# A nanobody against the helix and strand edge of TusA

The nanobody in this design covers a patch of TusA, a sulfur carrier protein from Gammaproteobacteria, where a helix lies beside a strand. The helix offers methionines and alanines flanked by charged residues, while the strand offers backbone groups for hydrogen bonding.

Target sequence: MRGNLAAESGKFAGDDLRQLPENSPMKSEHTLDARGLLCPEPVMMLHAAVRKVAPGEVLQMLATDPSTQRDVPKFCQFLGYELVDHREEESEFVYWIRKAEA

Starting nanobody: EVQLVESGGGVVQPGGSLRLSCAASGFTVSSFSMYWYRQAAGIERELIASIYTDGDTEYVDSVKGRFTISRDNSENTMYLQMNSLRAEDTGLYYCTALDDSNWKTLTPDSLYWGQGTLVTVSS

Predicted structure:
């Protein structure tokens, strides 16, 4: 269990605000639900989704493909985004990604 | 209601060119992010080219400089111009569209797939 929440499969712990505002990313309010999709589709959708997120805001991503455990951190590292937190529970993964400032 | 129909596949010699088309209905091609995948026998599908709603494009390294993704709003069609074709480019080519026009939530139901068009590069 990482970060903010103990959890059951598929649950989101968006109320933990150690590093972030409690009500999640502001106007972007983006959730990418990529559960059930396999490589490369989760990261393909992530590339599209972050284009709609304002700089400094956080995107929540849900996934079930284990390849995302490698690919999402690589995505963040490549773009200079912050992987704020991540969680794995019963073969479901949740990632919180902060888009870099302009 | 959303439909994607690929065309333009065929047999071509190495070094040749093909232009694939993806005719879209049920949405405007500029309003969704759109993609080309390919699948060779025995290999997982590979995302090879992307065009986003803001007009940005991305390519995998193996096709950079040889392939160009584009779209034409007047024909409501996305294209893949493939130049300098190699035997390794042989495969079934699919177009996909992601309904990211509502940017609040994306789900697997936001993805649409065509049926594919076959490209064979052989001497």
């Amino acid at each position: 269990m990482r970060g903010n929440l103990a959890a059951e499969s598929g649950k989101f712990a968006g109320d933990d605000l150690r590093q972030l505002p409690e009500n999640s990313p502001m106007k972007s309010e983006h959730t990418l639900d990529a559960r059930g999709l396999l490589c490369p589709e989760p990261v393909m959708m992530l590339h599209a989704a972050v284009r709609k997120v304002a700089p400094g805001e956080v995107l929540q991503m849900l996934a079930t493909d284990p390849s995302t455990q490698r690919d999402v951190p690589k995505f963040c590292q490549f773009l200079g985004y912050e992987l704020v937190d991540h969680r794995e529970e019963e073969s479901e993964f949740v990632y919180w990604i902060r888009k870099a400032e302009a | 209601e959303v439909q994607l129909v690929e065309s333009g596949g065929g047999v071509v010699q190495p070094g040749g060119s093909l232009r694939l088309s993806c005719a879209a209905s049920g949405f405007t091609v500029s309003s969704f992010s759109m993609y080309w995948y390919r699948q060779a026998a025995g290999i997982e599908r590979e995302l090879i080219a992307s065009i986003y709603t803001d007009g940005d494009t991305e390519y995998v390294d193996s096709v950079k400089g040889r392939f160009t993704i584009s779209r034409d709003n007047s024909e409501n069609t996305m294209y893949l111009q493939m130049n300098s074709l190699r035997a390794e480019d042989t495969g079934l080519y699919y177009c996909t569209a992601l309904d990211d026009s509502n940017w609040k939530t994306l789900t697997p139901d936001s993805l649409y797939w065509g049926q594919g068009t076959l490209v064979t590069v052989s001497s």

Residues are numbered sequentially along each chain, without an antibody numbering scheme. Every structure and binding outcome here is predicted by computation, and none is measured.

Each trial makes substitutions in the parent, the best nanobody so far. They fall in its binding loops, CDR1, CDR2 and CDR3.

## The helix face and its borders

Problem 1: In CDR2, Y52 rests against target H47, A48 and R51, and D54 forms a salt bridge with that arginine. What does Y52G+D54P do?

Solution: The variant ranks far lower, and the prediction cannot place it reliably. Removing both an aromatic surface and a complementary charge is a likely cause, though glycine and proline may also reshape the loop.

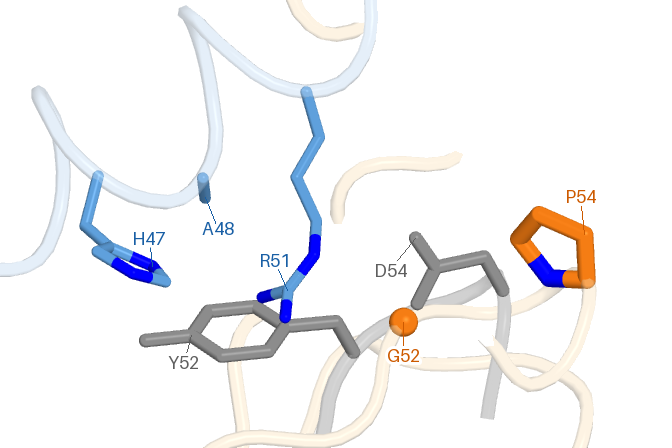
Y52G+D54P beside target H47, A48 and R51, with old side chains in gray, new ones in orange and target residues in blue. Only one of the repeated predictions is pictured each time, with dashes for its possible hydrogen bonds; the text counts only contacts that most of the models share.

Problem 2: Besides Y52 on the helix, the binder has W103 against target H30 and K52, and L111 against target L37, M44 and M45. How does Y52N+W103F+L111V fare?

Solution: The modelled interface deteriorates sharply, leaving no dependable pose. All three side chains shrink, so the loss of packing may be spread across the site.

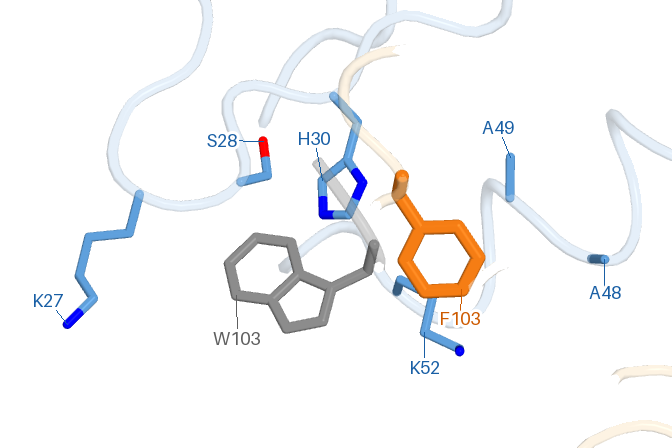
W103F overlaid on the parent's pose, near target H30, A49 and K52.

Problem 3: Binder Y35 and L98 touch target M44 and M45 respectively, while K104 pairs its backbone with target T31. What follows from Y35T+L98Y+K104E?

Solution: It is predicted to impair binding severely. No trustworthy arrangement emerges, perhaps because the fit around the methionines changes just as a charge reverses beside the strand.

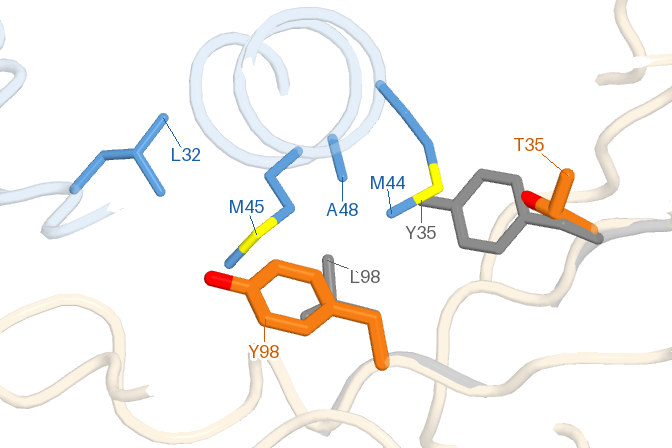
Y35T+L98Y overlaid on the parent's pose, near target M44 and M45.

Problem 4: Binder T53 grazes target K52, and T107 lies against target D33. What happens when T53S+T107S removes a methyl group from each?

Solution: The modelled interface improves, and this design becomes the parent. S53 hydrogen bonds to target K52, while S107 only brushes target D33 and M45. Serine may orient its hydroxyl more freely, but neither substitution is tested alone.

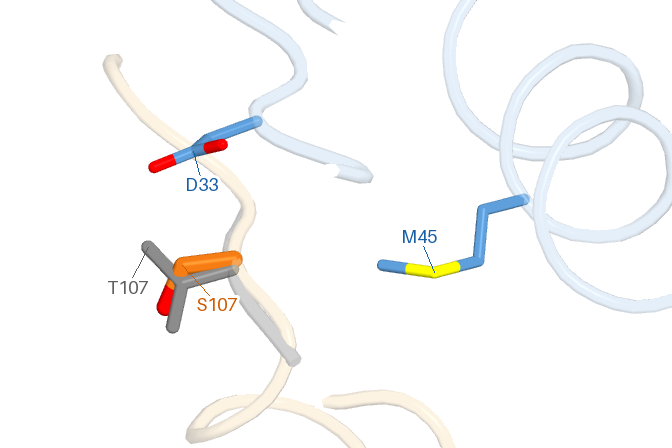
T107S beside target D33 and M45.

## CDR3 along the strand edge

Problem 5: Binder S101 and T105 make only glancing contact, with target K52 and T31 respectively. What is the effect of S101D+T105S?

Solution: The design ranks far below the parent and has no reliable placement. Such light contacts do not explain so large a drop.

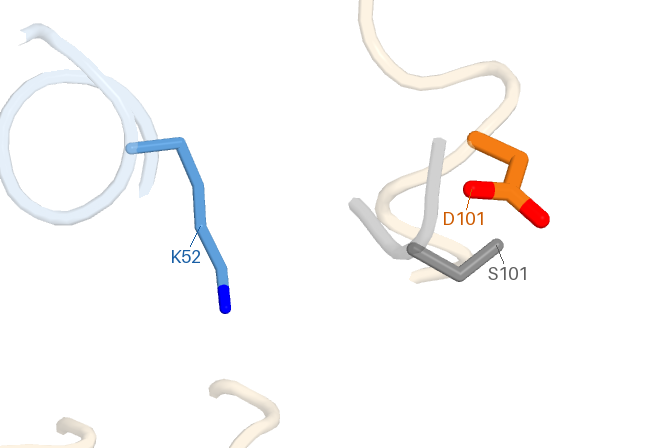
S101D beside target K52.

Problem 6: Binder W103 leans on target H30, K52 and L59. K104 pairs with the backbone of target T31, a residue that T105 skims. Where does W103F+K104R+T105F rank?

Solution: About level with the parent, which stays. F103 touches target K52 and makes a backbone hydrogen bond to H30, R104 keeps the pairing, and F105 covers target T31 and D33. These gains may be offset by reduced packing at 103 and the loss of binder Y37's hydrogen bond to target E41.

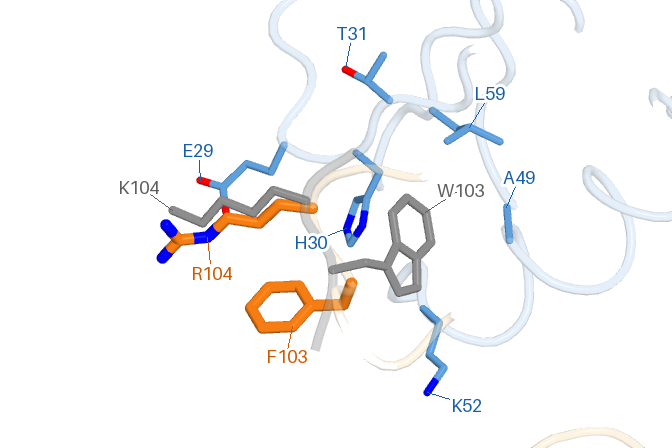
W103F+K104R near target H30, T31, K52 and L59.

Problem 7: Binder L106 pairs with the backbone of target T31 and D33 while its side chain meets L32 and A49. With L98 on target M45 and T105 near target T31, what does L98Y+T105Y+L106Q do?

Solution: Predicted binding suffers badly, and the pose becomes uncertain. Glutamine puts a polar amide in a nonpolar spot, and tyrosine at 98 may crowd the helix. Either could contribute.

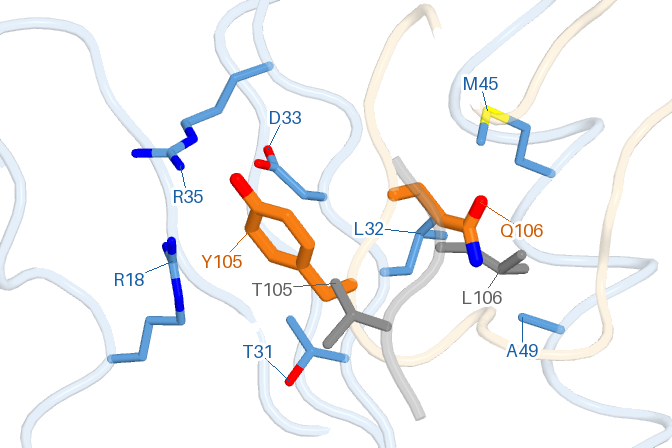
T105Y+L106Q overlaid on the parent's pose, near target T31, L32, D33 and A49.

## Between the methionines and the strand

Problem 8: Binder Y35 and L111 both contact target M44. How does the model respond to Y35V+L111S?

Solution: The modelled interface deteriorates greatly, with no credible docking. A flexible methionine suits nonpolar neighbors, and shortening both side chains probably leaves it poorly covered.

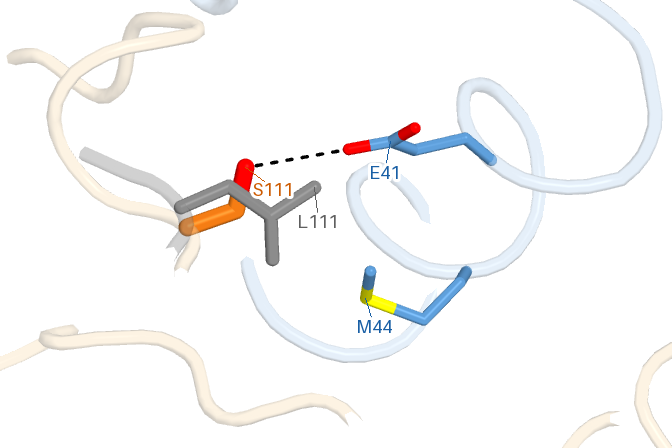
L111S beside target E41 and M44.

Problem 9: Binder D56 forms a salt bridge with target R51, W103 lies on target H30, K52 and L59, and K104 pairs with target T31. What comes of D56G+W103P+K104R?

Solution: It ranks higher and is carried forward. P103 touches target K52 and makes a backbone hydrogen bond to H30, while R104 keeps the pairing and reaches the backbone of target E29. G56 hardly meets target R51, and binder E58 loses its salt bridge and Y37 its hydrogen bond. Proline may compensate by stiffening the loop, though its share is not isolated.

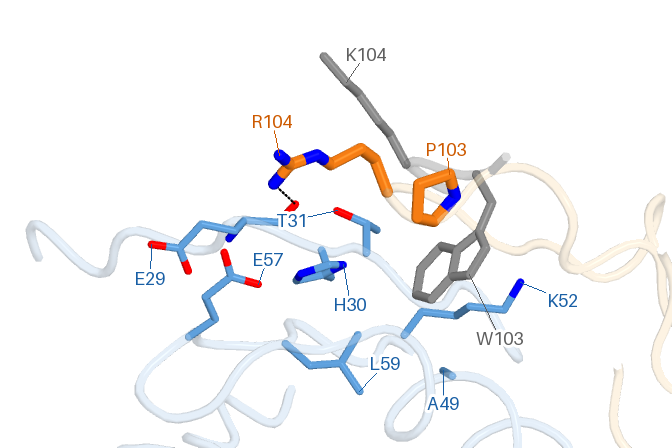
W103P+K104R near target E29, H30, T31 and K52.

Problem 10: Binder E58 now has no steady partner, P103 sits by target H30 and K52, and S107 brushes target D33 and M45. What does E58I+P103W+S107T bring?

Solution: A far lower rank. I58 stays unengaged, W103 spreads over target H30, A49, K52, V53 and L59, and T107 meets target D33. The backbone bond at 103 disappears, but the contacts give no clear explanation.

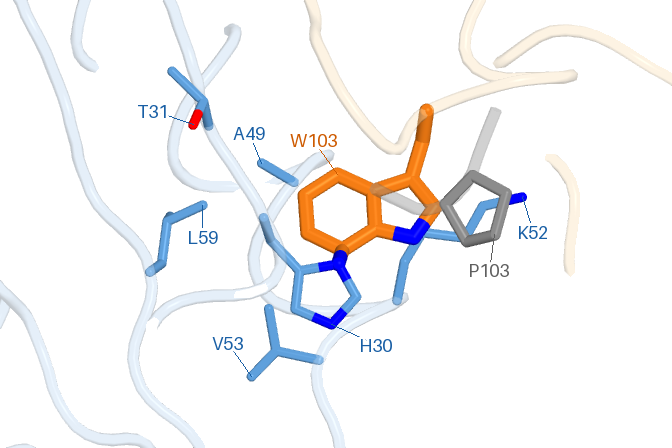
P103W among target H30, A49, K52, V53 and L59.

Problem 11: Binder G56 grazes target R51, R104 bonds to target E29 and T31, and L106 follows the strand, touching target L32 and A49. How does G56E+R104A+L106F compare?

Solution: It is predicted to impair binding greatly, and the pose shifts. A104 moves to target H47 and L79, F106 moves to target V43 and M44, and E56 finds no stable partner. The strand pairing is gone, possibly because phenylalanine is too bulky for the leucine's place.

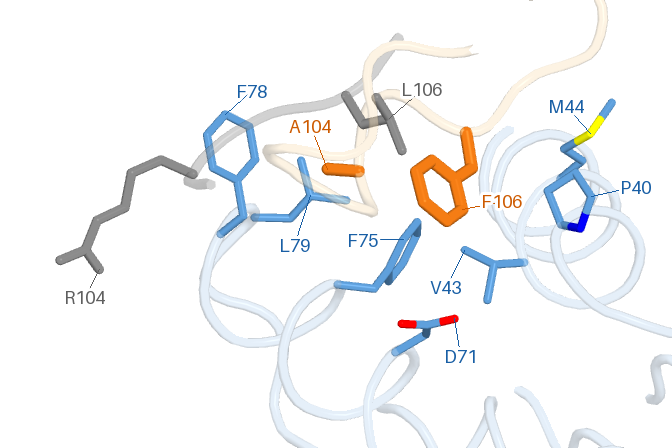
R104A+L106F near target V43, M44 and L79, with the parent overlaid on the variant's pose.

Problem 12: Binder Y35 contacts target M44, and Y52 covers target H47, A48 and R51. What changes with Y35I+Y52W?

Solution: The rank is essentially unchanged, so the parent is kept. Both new residues retain the old partners, binder E58 regains its salt bridge, and L111 adds target L37 and M45. Isoleucine and tryptophan seem to supply comparable nonpolar cover.

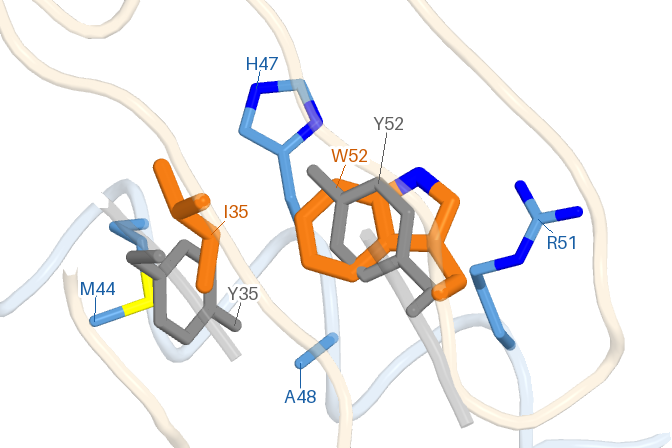
Y35I+Y52W beside target M44, H47, A48 and R51.

Problem 13: Binder S53 hydrogen bonds to target K52, P103 meets target H30 and K52, and S107 lightly touches target D33 and M45. What if S53T+P103W+S107T restores the starting residues?

Solution: The modelled interface deteriorates markedly. Yet T53 keeps its bond, W103 and T107 both pack against the target, and binder D100 and R104 gain salt bridges. As in trial 10, which shares P103W+S107T, the backbone bond to target H30 is lost. Loop geometry may therefore matter more than added contacts.

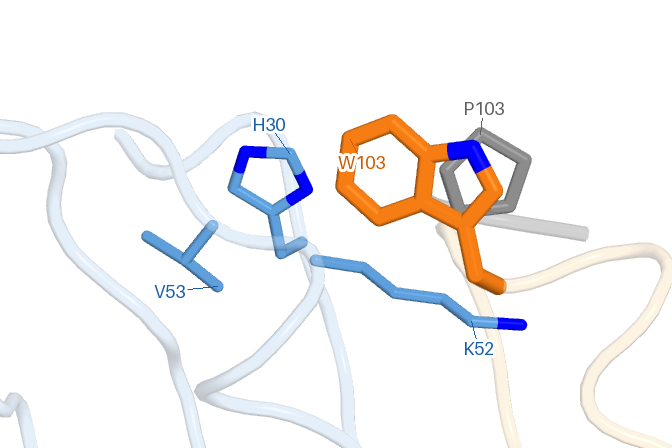
P103W beside target H30, K52 and V53.

Problem 14: Binder T105 skims target T31, L106 sits against target L32 and A49, and S110 has no lasting contact. How does T105H+L106I+S110N turn out?

Solution: It is predicted to improve binding and becomes the parent. Contacts at the substituted positions stay the same, but binder D100 and R104 gain salt bridges to target K52 and E29 respectively. A subtle loop adjustment is plausible, although trial 13 shows that these bridges do not guarantee a gain.

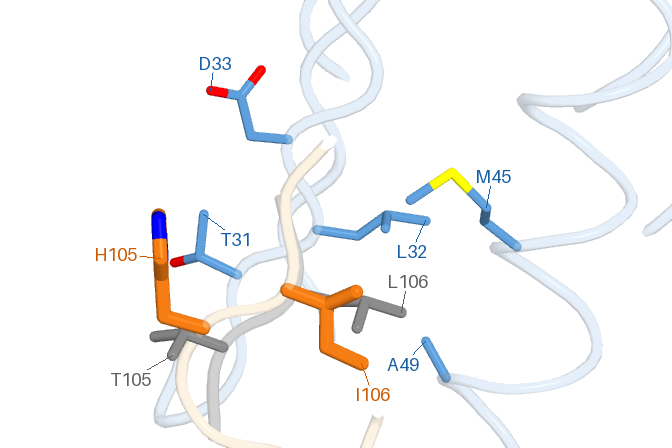
T105H+L106I near target T31, L32, D33 and A49.

## The charged rim and the nonpolar center

Problem 15: Binder D54 pairs its charge with target R51, while S107 sits lightly by target D33 and M45. What does D54S+S107N do?

Solution: The variant ranks lower. S54 and the backbone of binder G55 hydrogen bond to target R51, and N107 rests on target D33. Neutral bonds may not replace the salt bridge, or position 107 may prefer a smaller residue.

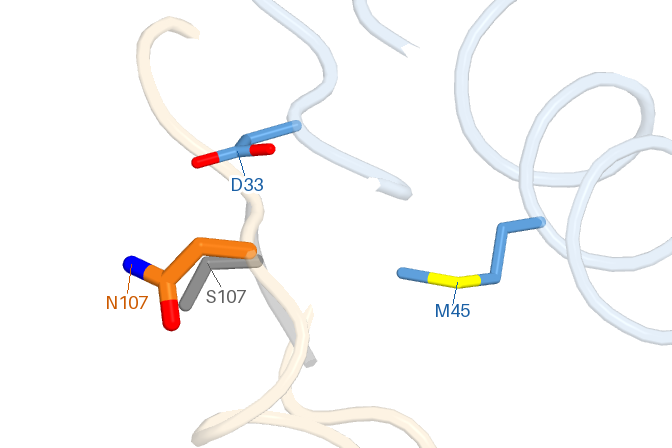
S107N beside target D33 and M45.

Problem 16: Binder G56 and S101 just reach target R51 and K52 respectively, and R104 engages target E29 and T31. Where does G56H+S101G+R104T land?

Solution: Far below the parent. H56 lies against target R51, G101 still grazes target K52, and T104 keeps the backbone pairing without the salt bridge. Binder Y37 also leaves target P40. The lost charge and a more flexible loop are possible causes.

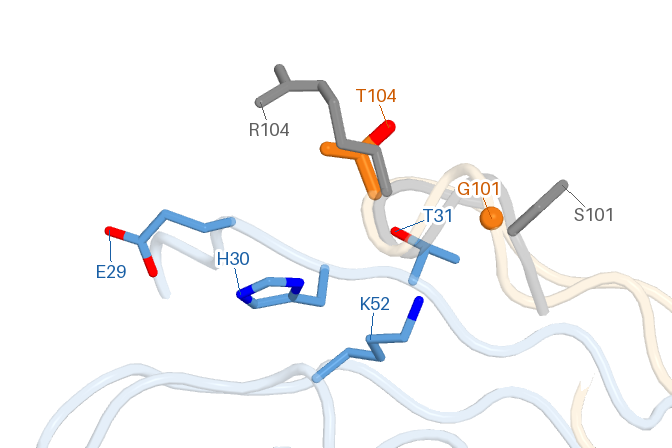
S101G+R104T near target E29, H30, T31 and K52.

Problem 17: Binder S33 brushes target A48, Y35 contacts target M44, and R104 bonds to target E29 and T31. What is the result of S33W+Y35V+R104N?

Solution: Predicted binding falls steeply, with no well-defined complex. Tryptophan may crowd the helix, while the other substitutions reduce methionine cover and remove a positive charge.

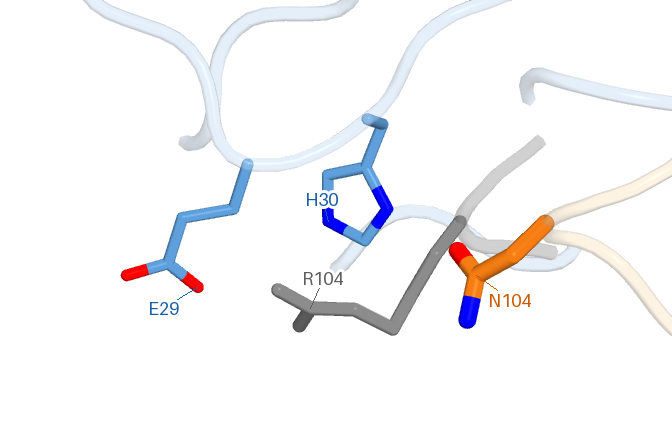
R104N beside target E29 and H30.

Problem 18: Binder R104 and I106 both pair with the strand, their side chains meeting target E29 and target L32 and A49 respectively. How does R104D+I106S fare?

Solution: The modelled interface deteriorates substantially. The backbone pairing survives, but the salt bridge and nonpolar contacts at these positions vanish. Aspartate may also repel target E29, and backbone bonds alone appear insufficient.

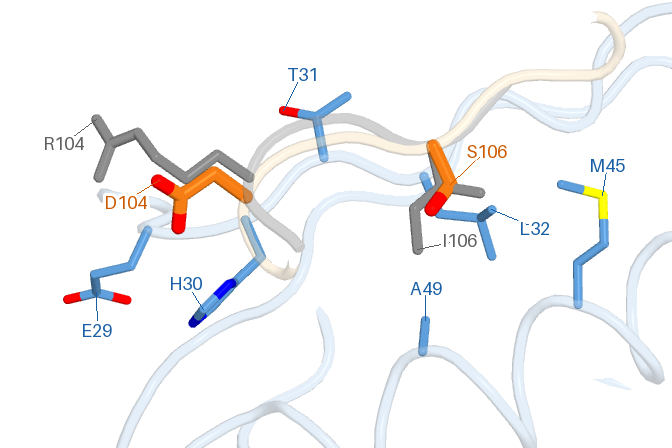
R104D+I106S near target E29, T31, L32 and A49.

Problem 19: Binder G56 is just within reach of target R51, L98 rests on target M45, and S107 skims target D33 and M45. What follows from G56F+L98K+S107I?

Solution: The design ranks much lower and cannot be placed with confidence. Burying lysine's charge against methionine is probably costly, though added bulk at 56 and 107 could also matter.

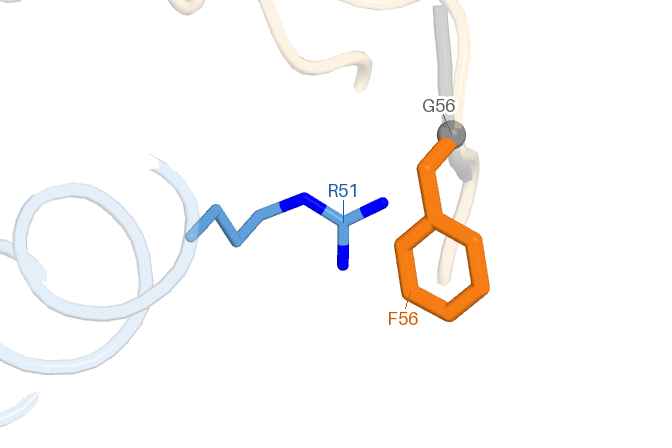
G56F overlaid on the parent's pose, beside target R51.

## The whole interface

The best design comes from trial 14 and ranks far higher than the start, with a confidently predicted interface. It carries T53S+D56G+W103P+K104R+T105H+L106I+T107S+S110N.

Final nanobody: EVQLVESGGGVVQPGGSLRLSCAASGFTVSSFSMYWYRQAAGIERELIASIYSDGGTEYVDSVKGRFTISRDNSENTMYLQMNSLRAEDTGLYYCTALDDSNPRHISPDNLYWGQGTLVTVSS

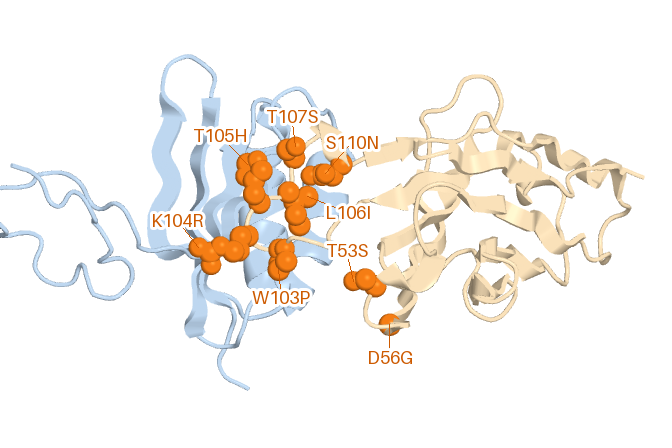
The final complex, with the target in pale blue, the binder in pale orange and side chains that differ from the start as orange spheres.

Because the substitutions come in groups, preferences at single positions are inferences. On the helix, the predictions favor nonpolar cover for target M44 and M45, supplied by binder Y35, L47, L98 and L111, plus an aromatic residue at 52. Around that center they favor complementary polar groups: binder D54 for target R51, and binder S53 and D100 for target K52.

Along the strand, they favor a CDR3 that pairs its backbone with target T31 and D33. That loop does best with arginine at 104 facing target E29, isoleucine or leucine at 106 against target L32 and A49, and proline at 103 together with serine at 107.

The predictions disfavor designs that strip the ring from 52, shrink 111, put tyrosine or lysine at 98, remove the positive charge at 104, or make 106 polar or aromatic.